The target is the double-stranded RNA-binding domain (DRBM) of ribonuclease 3 from Bifidobacterium longum. The site spans strands, loops and nearby helical residues, and the binder is an antibody Fv with a heavy chain (HC) and a light chain (LC), each numbered sequentially.

Target sequence: LDWKTSLTVKAHGLGKEEPVYHMEVSGPEYAQIFTARVSLGENGDIIGIGKGSSKRKAQLAAAEAGWKSLDS

Starting design: VH: QVQLQQPGAELVKPGTSMKLSCKASGYNVAHLKIHWVKQRPGQGLEWIGMINFLDGYVKYNENFKSKATLTVDKSSSTAYMQFSSLTSEDSAVYYCVRFLQYSRDSGEYHDYWGQGTTLTVSS VL: DIVLTQSPASLAVSLGQRATISCRASESVYSRDYDSLHWYQQKPGQPPKLLIFRGSNLQSGIPVRFSGSGSRTDFTLTINPVEADDVATYYCHQSKNELYTFGSGTKLEIK

The predicted pose of the binder on its target:
């Protein structure tokens, strides 16, 4: 399972809403940096942040961080 | 559960700068999203903005961008709202809020409101 | 911003009768399979208290005489029957897309 699927499974096991990824793009057009912030549900706390060269990479990084934060 | 504590009242002079505090206590405060709401005497509720403890990311109501700056201090588990330059129109009650938080124990959504700080701007 | 228009601004209702408060949104508050429209009660000196969340869901501990209905842009809070403890100001609130707004409020009085 990738980290996005893993986070979804963990959220459901905790009785929480589906993960929502909030995207931000920065940097010049030829070297864009994508930032993803993940919450459980649209209005939930931000539990993970990730960056990458694409939306998917940023979301996977945010999901991994979110998954690990729910352990503690 | 997370509790939000605010000082009850603050009295300040016009033209000064001031920082209102909202201290969070409870589990996992490192990931809180804190909202701020203004209510002038006899008036309705106005949403000011929100801030994430995790990374300090903010969103503002456009009407408050030049008036208020939201910050957090993770080490003290405290959110702050700083005013740029106080006028009598800033006299109001200010609430910090966590909206619609899901509780697995109850299976329900809950709001958590601070008790509010009554700010009076007077000469 | 989504503007919430509440009506009436004030309402006087006899004990035991029905009170109806309207909230109209300038655009749909529907997102992710629910309407992000909520109702609050506020008494003097207290923070607002959540009554109804996501259109029609009654918050725990709130009497069943409070109910919410409507969808998308048109919402109603109904109090039936009205009791003396219901004297308060009522607000609708929307939380769609992280840019929150409130209605202007409806003051309920007993006549």
């Amino acid at each position: 399972l990738d980290w996005k699927t893993s986070l979804t499974v963990k959220a459901h096991g905790l009785g929480k809403e589906e993960p929502v990824y909030h995207m931000e793009v920065s940097g010049p057009e030829y070297a864009q940096i994508f930032t993803a912030r993940v919450s459980l549900g649209e209005n939930g706390d931000i539990i993970g942040i990730g960056k990458g060269s694409s939306k998917r990479k940023a979301q996977l990084a945010a999901a991994e961080a979110g998954w690990k934060s729910l352990d503690s | 559960q997370v509790q939000l504590q605010q000082p009850g009242a603050e009295l300040v002079k016009p033209g000064t700068s001031m920082k209102l505090s909202c201290k969070a206590s409870g589990y996992n405060v490192a990931h809180l999203k804190i909202h701020w709401v203004k209510q002038r005497p006899g008036q309705g509720l106005e949403w000011i903005g929100m801030i994430n403890f995790l990374d300090g990311y903010v969103k503002y109501n456009e009407n408050f961008k030049s008036k208020a700056t939201l910050t957090v201090d993770k080490s003290s588990s405290t959110a702050y709202m700083q005013f740029s330059s106080l006028t009598s129109e800033d006299s109001a009650v200010y609430y910090c809020v966590r909206f619609l938080q899901y509780s697995r124990d109850s299976g329900e959504y809950h709001d958590y409101w601070g008790q509010g700080t009554t700010l009076t701007v007077s000469s | 911003d989504i503007v919430l228009t509440q009506s009436p601004a004030s309402l006087a209702v006899s004990l035991g009768q029905r009170a109806t408060i309207s909230c109209r949104a300038s655009e749909s508050v529907y997102s992710r399979d629910y309407d992000s429209l909520h109702w609050y009660q506020q008494k003097p000196g207290q923070p607002p208290k959540l009554l109804i969340f996501r259109g029609s869901n009654l918050q725990s501990g709130i009497p069943v005489r409070f109910s919410g209905s409507g969808s998308r842009t048109d919402f109603t809070l109904t109090i039936n029957p009205v009791e003396a403890d219901d004297v308060a100001t009522y607000y609708c609130h929307q939380s769609k897309n992280e840019l929150y707004t409130f209605g202007s409020g409806t003051k309920l009085e007993i006549k």

The site includes an acidic loop from Glu42 to Ile46, the strand residues His22, Glu24, Arg37 and Ile49, and another loop bearing Lys16 and Glu17. All structures and binding changes here are computed by a structure prediction model, not measured. Each trial is compared with the baseline, the best design so far.

Trial 1 makes HC N52G/Y57R, where Asn52 packs on the target's Ile46 and Tyr57 on its Arg37. Predicted affinity decreases sharply. Gly52 loses its contact, and Arg57 sets a positive charge beside Arg37. Lost packing and repulsion may both contribute.

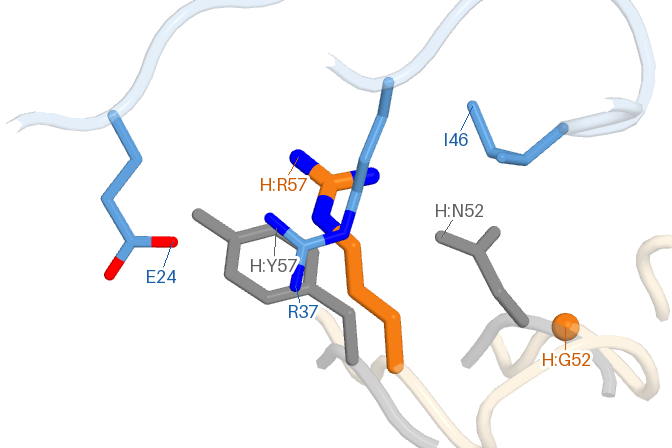
HC N52G/Y57R near target Glu24, Arg37 and Ile46, with old side chains gray, new ones orange and target residues blue. In every panel, a dashed line is a polar contact in that particular model; the discussion ignores those that don't recur across predictions.

Trial 2 combines HC L32R/L54M/Y109R with LC E98R. On the target, Leu32 grazes Asp45, Leu54 rests on Ile46 and Ile49, Tyr109 hydrogen-bonds to Glu17, and Glu98 lies against His22. The variant is far less likely to bind, by the model. It cannot be placed reliably, so contacts offer no explanation.

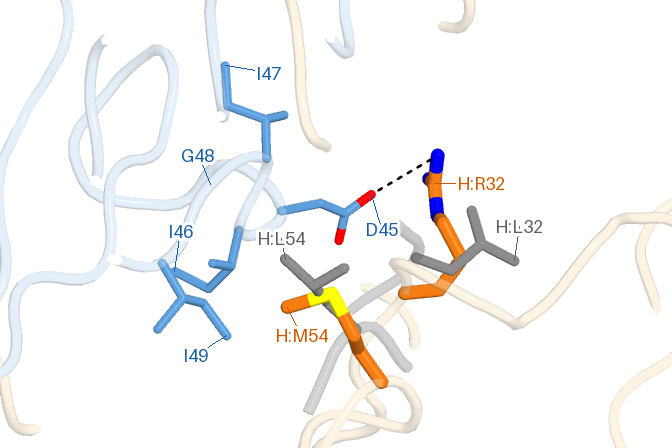
HC L32R/L54M beside target Asp45, Ile46 and Ile49.

Trial 3, HC Y57F, removes the hydroxyl from the ring lying on target Arg37. Predicted affinity increases, and this becomes the baseline. Phe57 packs on both Arg37 and Glu24, suggesting that a plain aromatic ring fits better across these side chains.

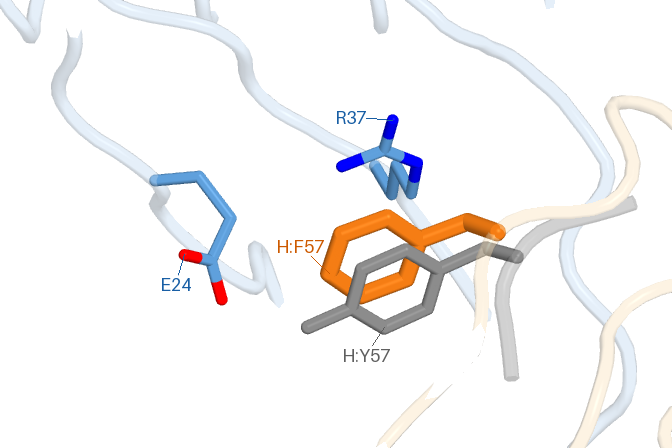
HC Y57F with target Glu24 and Arg37.

Trial 4 pairs HC K59M/Y109H with LC S36D/E98L. Lys59 forms a salt bridge with target Glu24, while Tyr109, Ser36 and Glu98 hydrogen-bond to target Glu17, Glu42 and His22, respectively. The set is predicted to diminish binding greatly. No dependable pose emerges, though losing polar partners or putting Asp36 near Glu42 could be costly.

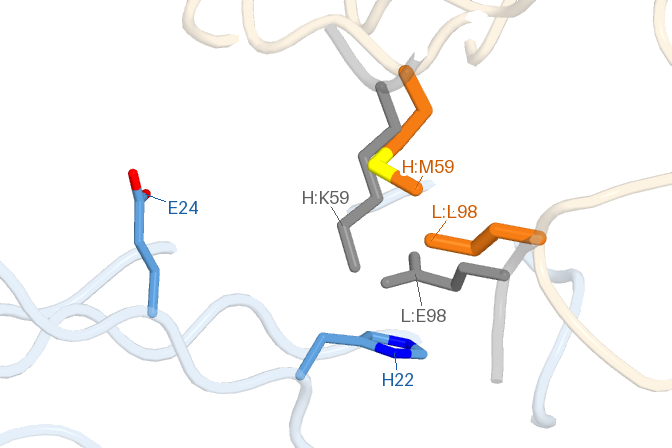
HC K59M and LC E98L near target His22 and Glu24.

Trial 5 is HC K33T/Y109R. Lys33 hydrogen-bonds to the target's Gly44 backbone, bonds to Asp45 through its own backbone, and packs on Ile46; Tyr109 meets Glu17. The result is inferior by the score. Arg109 gains a salt bridge with Glu17, but Thr33 keeps only the Asp45 bond, and LC Glu98 now sits near the like-charged target Glu24. Threonine may be too short to hold the loop.

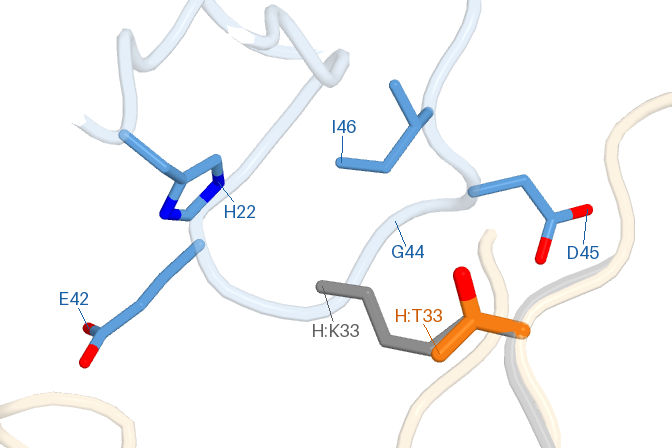
HC K33T beside target Gly44, Asp45 and Ile46.

Trial 6, HC K33R/S103D, replaces the same lysine along with a serine that has no stable target contact. The pair is predicted to boost binding and is carried forward. Arg33 keeps the lysine's contacts and adds a hydrogen bond to the target's Glu42 backbone, while HC His31 gains a backbone bond with Ile46. Asp103 makes no steady contact here. Arginine's branched tip can bridge backbone carbonyls, a plausible though unisolated cause.

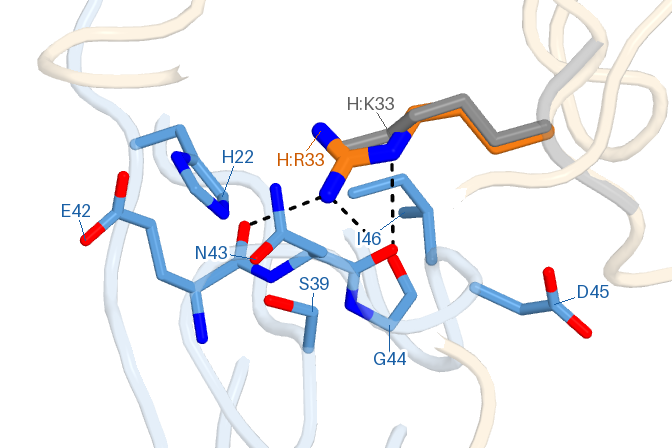
HC K33R with the target loop from Glu42 to Ile46.

Trial 7 brings together HC L32A/F53M/D105N and LC S36Q. Leu32 grazes target Asp45, Phe53 and Asp105 have no steady partners, and Ser36 hydrogen-bonds to target Glu42. This variant is superior by the score and becomes the baseline. Its new side chains touch the target lightly at most. Elsewhere, HC Asn28 gains a hydrogen bond to Asp45 and HC His31 packs on Asp45 and Ile46, while a few contacts lapse, including Arg33's backbone bond to Asp45. The benefit may come from the binder settling differently, with no single substitution identifiable as the cause.

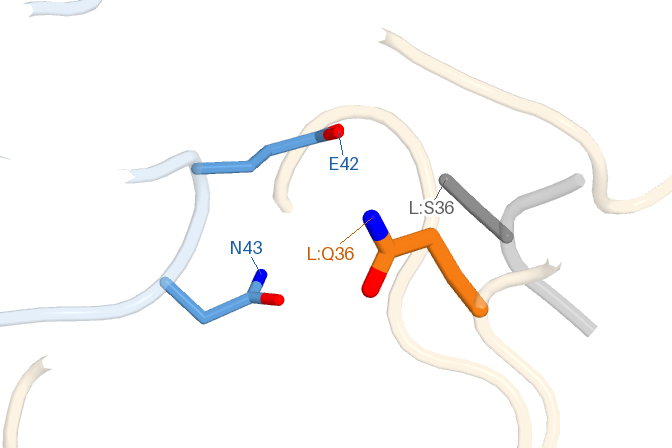
LC S36Q near target Glu42 and Asn43.

Trial 8 makes HC R33S alone. The arginine bonds to the target backbone at Glu42 and Gly44 and packs on Asn43 and Ile46. Predicted affinity decreases steeply. Ser33 offers only a backbone bond to Asp45. Other contacts go too: HC Gln101 with target Leu40, HC Tyr109 with Asn43, and a salt bridge that HC Asp103 makes with Lys16 in the baseline. Arg33 thus appears to anchor the wider interface.

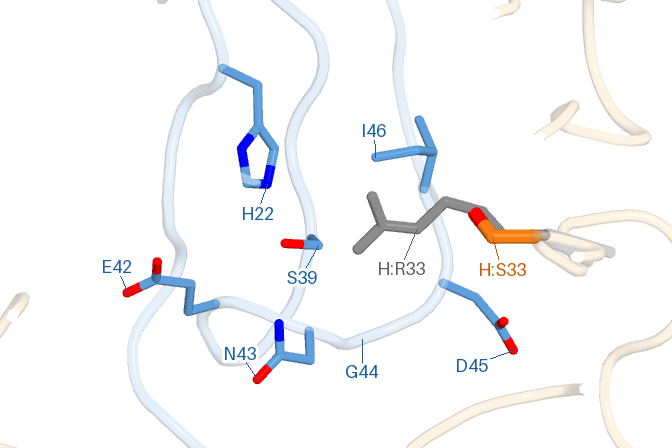
HC R33S beside target Glu42, Asn43, Gly44 and Ile46.

Trial 9, HC F57G, removes the ring covering target Glu24 and Arg37. By the model, the design is less likely to bind. Gly57 makes no lasting contact, and the bonds from HC Asp103 and Tyr109 again disappear. The ring's packing probably helps steady the pose.

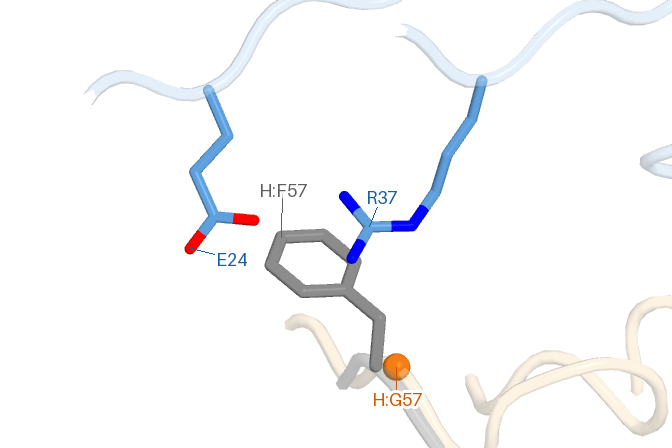
HC F57G with target Glu24 and Arg37.

Trial 10 joins HC E108I, at a position without steady contact, to LC E98Q, where the glutamate packs on and hydrogen-bonds to target His22. Together they are predicted to diminish binding. Gln98 preserves both interactions and Ile108 finds no partner, while HC Gln101 leaves target Leu40. These contacts do little to explain the decline.

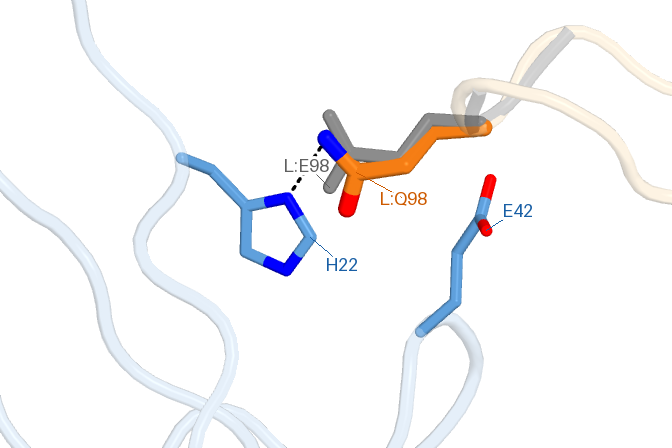
LC E98Q near target His22 and Glu42.

Trial 11 comprises HC N28K/A32K/F57K and LC R32W. Asn28 bonds to target Asp45, Ala32 brushes it, Phe57 covers Glu24 and Arg37, and LC Arg32 packs on Val20 and pairs with Glu42. The variant is far inferior by the score, and its placement is uncertain. Giving up the ring and the salt bridge may matter, as may putting lysine near Arg37.

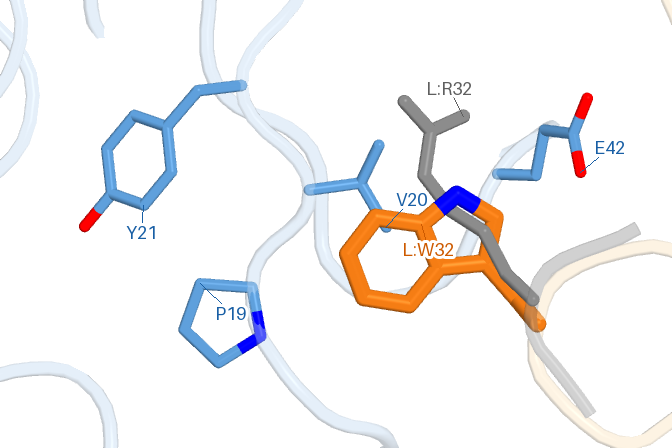
LC R32W, overlaid on the baseline pose, near target Val20 and Glu42.

Trial 12 combines HC N52A/F57Y with LC S95T/E98T. On the target, Asn52 skims Arg37 and Ile46, Phe57 lies on Glu24 and Arg37, Ser95 bonds to Asn43 through backbone and side chain, and Glu98 holds His22. There is a large decrease in predicted affinity. Ala52 only grazes Ile46, Tyr57 loses Glu24, Thr95 loses the backbone bond, and Thr98 leaves His22. LC Ser31 also releases Glu42. The tyrosine reverses trial 3, and the other losses probably add to that cost.

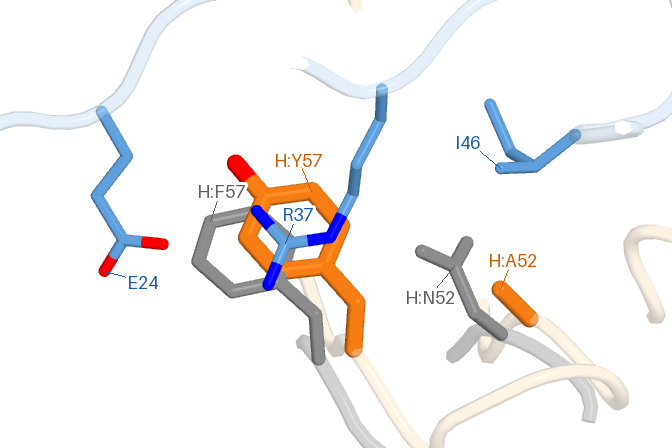
HC N52A/F57Y with target Glu24, Arg37 and Ile46.

Trial 13 is HC N28T/R33E/F99H/Q101E. Asn28 and Arg33 hydrogen-bond to the target's acidic loop, Phe99 lightly touches it, and Gln101 rests on target Leu40. The model finds binding much less likely and settles on no reliable pose. Glutamate at position 33 cannot donate arginine's hydrogen bonds and could be repelled by the loop, although the other substitutions may share responsibility.

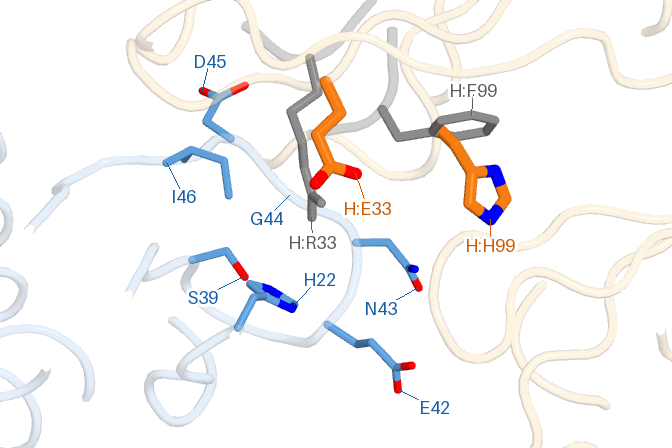
HC R33E/F99H, overlaid on the baseline pose, beside target Glu42 to Ile46.

Trial 14 makes HC D55M and LC E98A. Asp55 forms a salt bridge with target Arg37 and packs on Ile49, while Glu98 bonds to target His22. The pair is predicted to diminish binding severely. Without a trustworthy pose the cause is uncertain, but neither new side chain can replace the polar interaction removed.

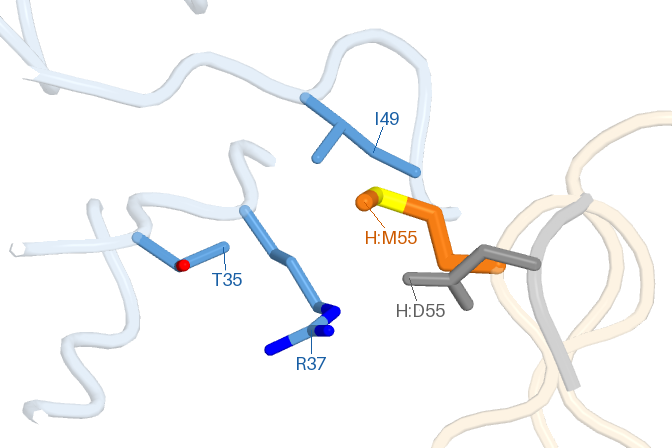
HC D55M, overlaid on the baseline pose, near target Arg37 and Ile49.

Trial 15 pairs HC R33Y/Y102R/D103I with LC R32S. HC Arg33 grips the target's acidic loop, Tyr102 packs on Glu17, and Asp103 and LC Arg32 form salt bridges with Lys16 and Glu42, respectively. Predicted affinity decreases. Tyr33 retains only packing on Ile46, and Ile103 has no steady partner. Hydrogen bonds form from Arg102 to the target's Gly15 backbone, Ser32 to Glu42 and HC Tyr109 to Glu17, but apparently cannot offset the lost loop bonds and salt bridges.

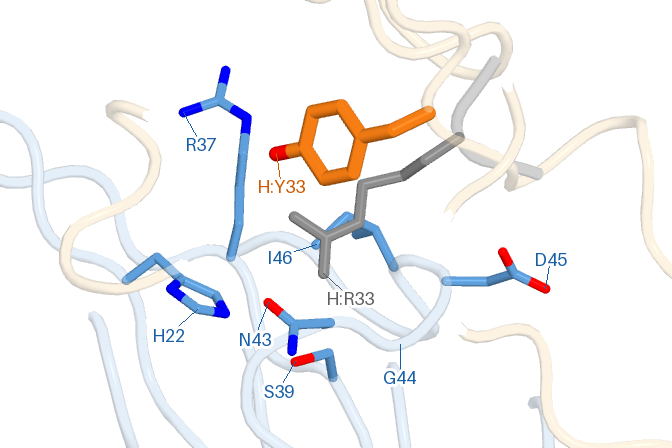
HC R33Y beside target Asn43, Gly44 and Ile46.

The best design is the one from trial 7, carrying HC L32A/K33R/F53M/Y57F/S103D/D105N and LC S36Q. It is far superior to the start by the score, and its interface is predicted with confidence.

Final design: VH: QVQLQQPGAELVKPGTSMKLSCKASGYNVAHARIHWVKQRPGQGLEWIGMINMLDGFVKYNENFKSKATLTVDKSSSTAYMQFSSLTSEDSAVYYCVRFLQYDRNSGEYHDYWGQGTTLTVSS VL: DIVLTQSPASLAVSLGQRATISCRASESVYSRDYDQLHWYQQKPGQPPKLLIFRGSNLQSGIPVRFSGSGSRTDFTLTINPVEADDVATYYCHQSKNELYTFGSGTKLEIK

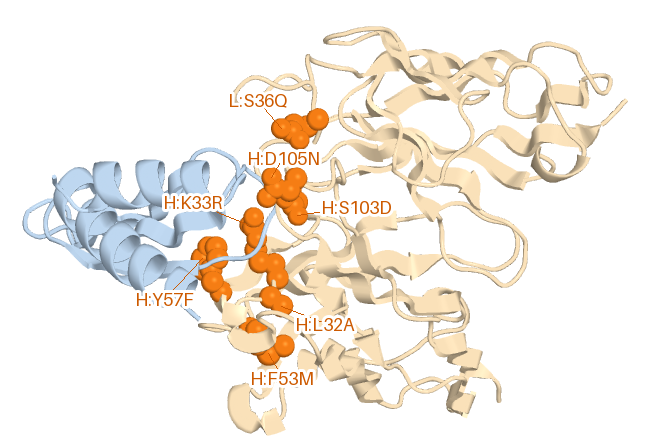
The final complex, with the target pale blue, the binder pale orange and side chains that differ from the start as orange spheres.

The predictions favor a binder that holds the target's Glu42 to Ile46 loop with hydrogen bond donors. Arginine at HC 33 is the best-supported anchor, joined by HC Asn28, His31 and Arg98 around Asp45 and by LC Ser31, Arg32, Ser95, Asn97 and Tyr100 around Glu42 and Asn43. Across target Glu24 and Arg37, they favor an aromatic ring at HC 57, with phenylalanine preferred to tyrosine.

The favored design also pairs HC Asp55 with target Arg37, HC Asp103 with Lys16, LC Arg54 with Glu17 and LC Glu98 with His22, although none of these pairings is tested alone. The predictions argue against short side chains at HC 33 and against removing the ring at HC 57. More tentatively, they disfavor positive charge beside Arg37, negative charge against the acidic loop, and trading charged partners for nonpolar ones.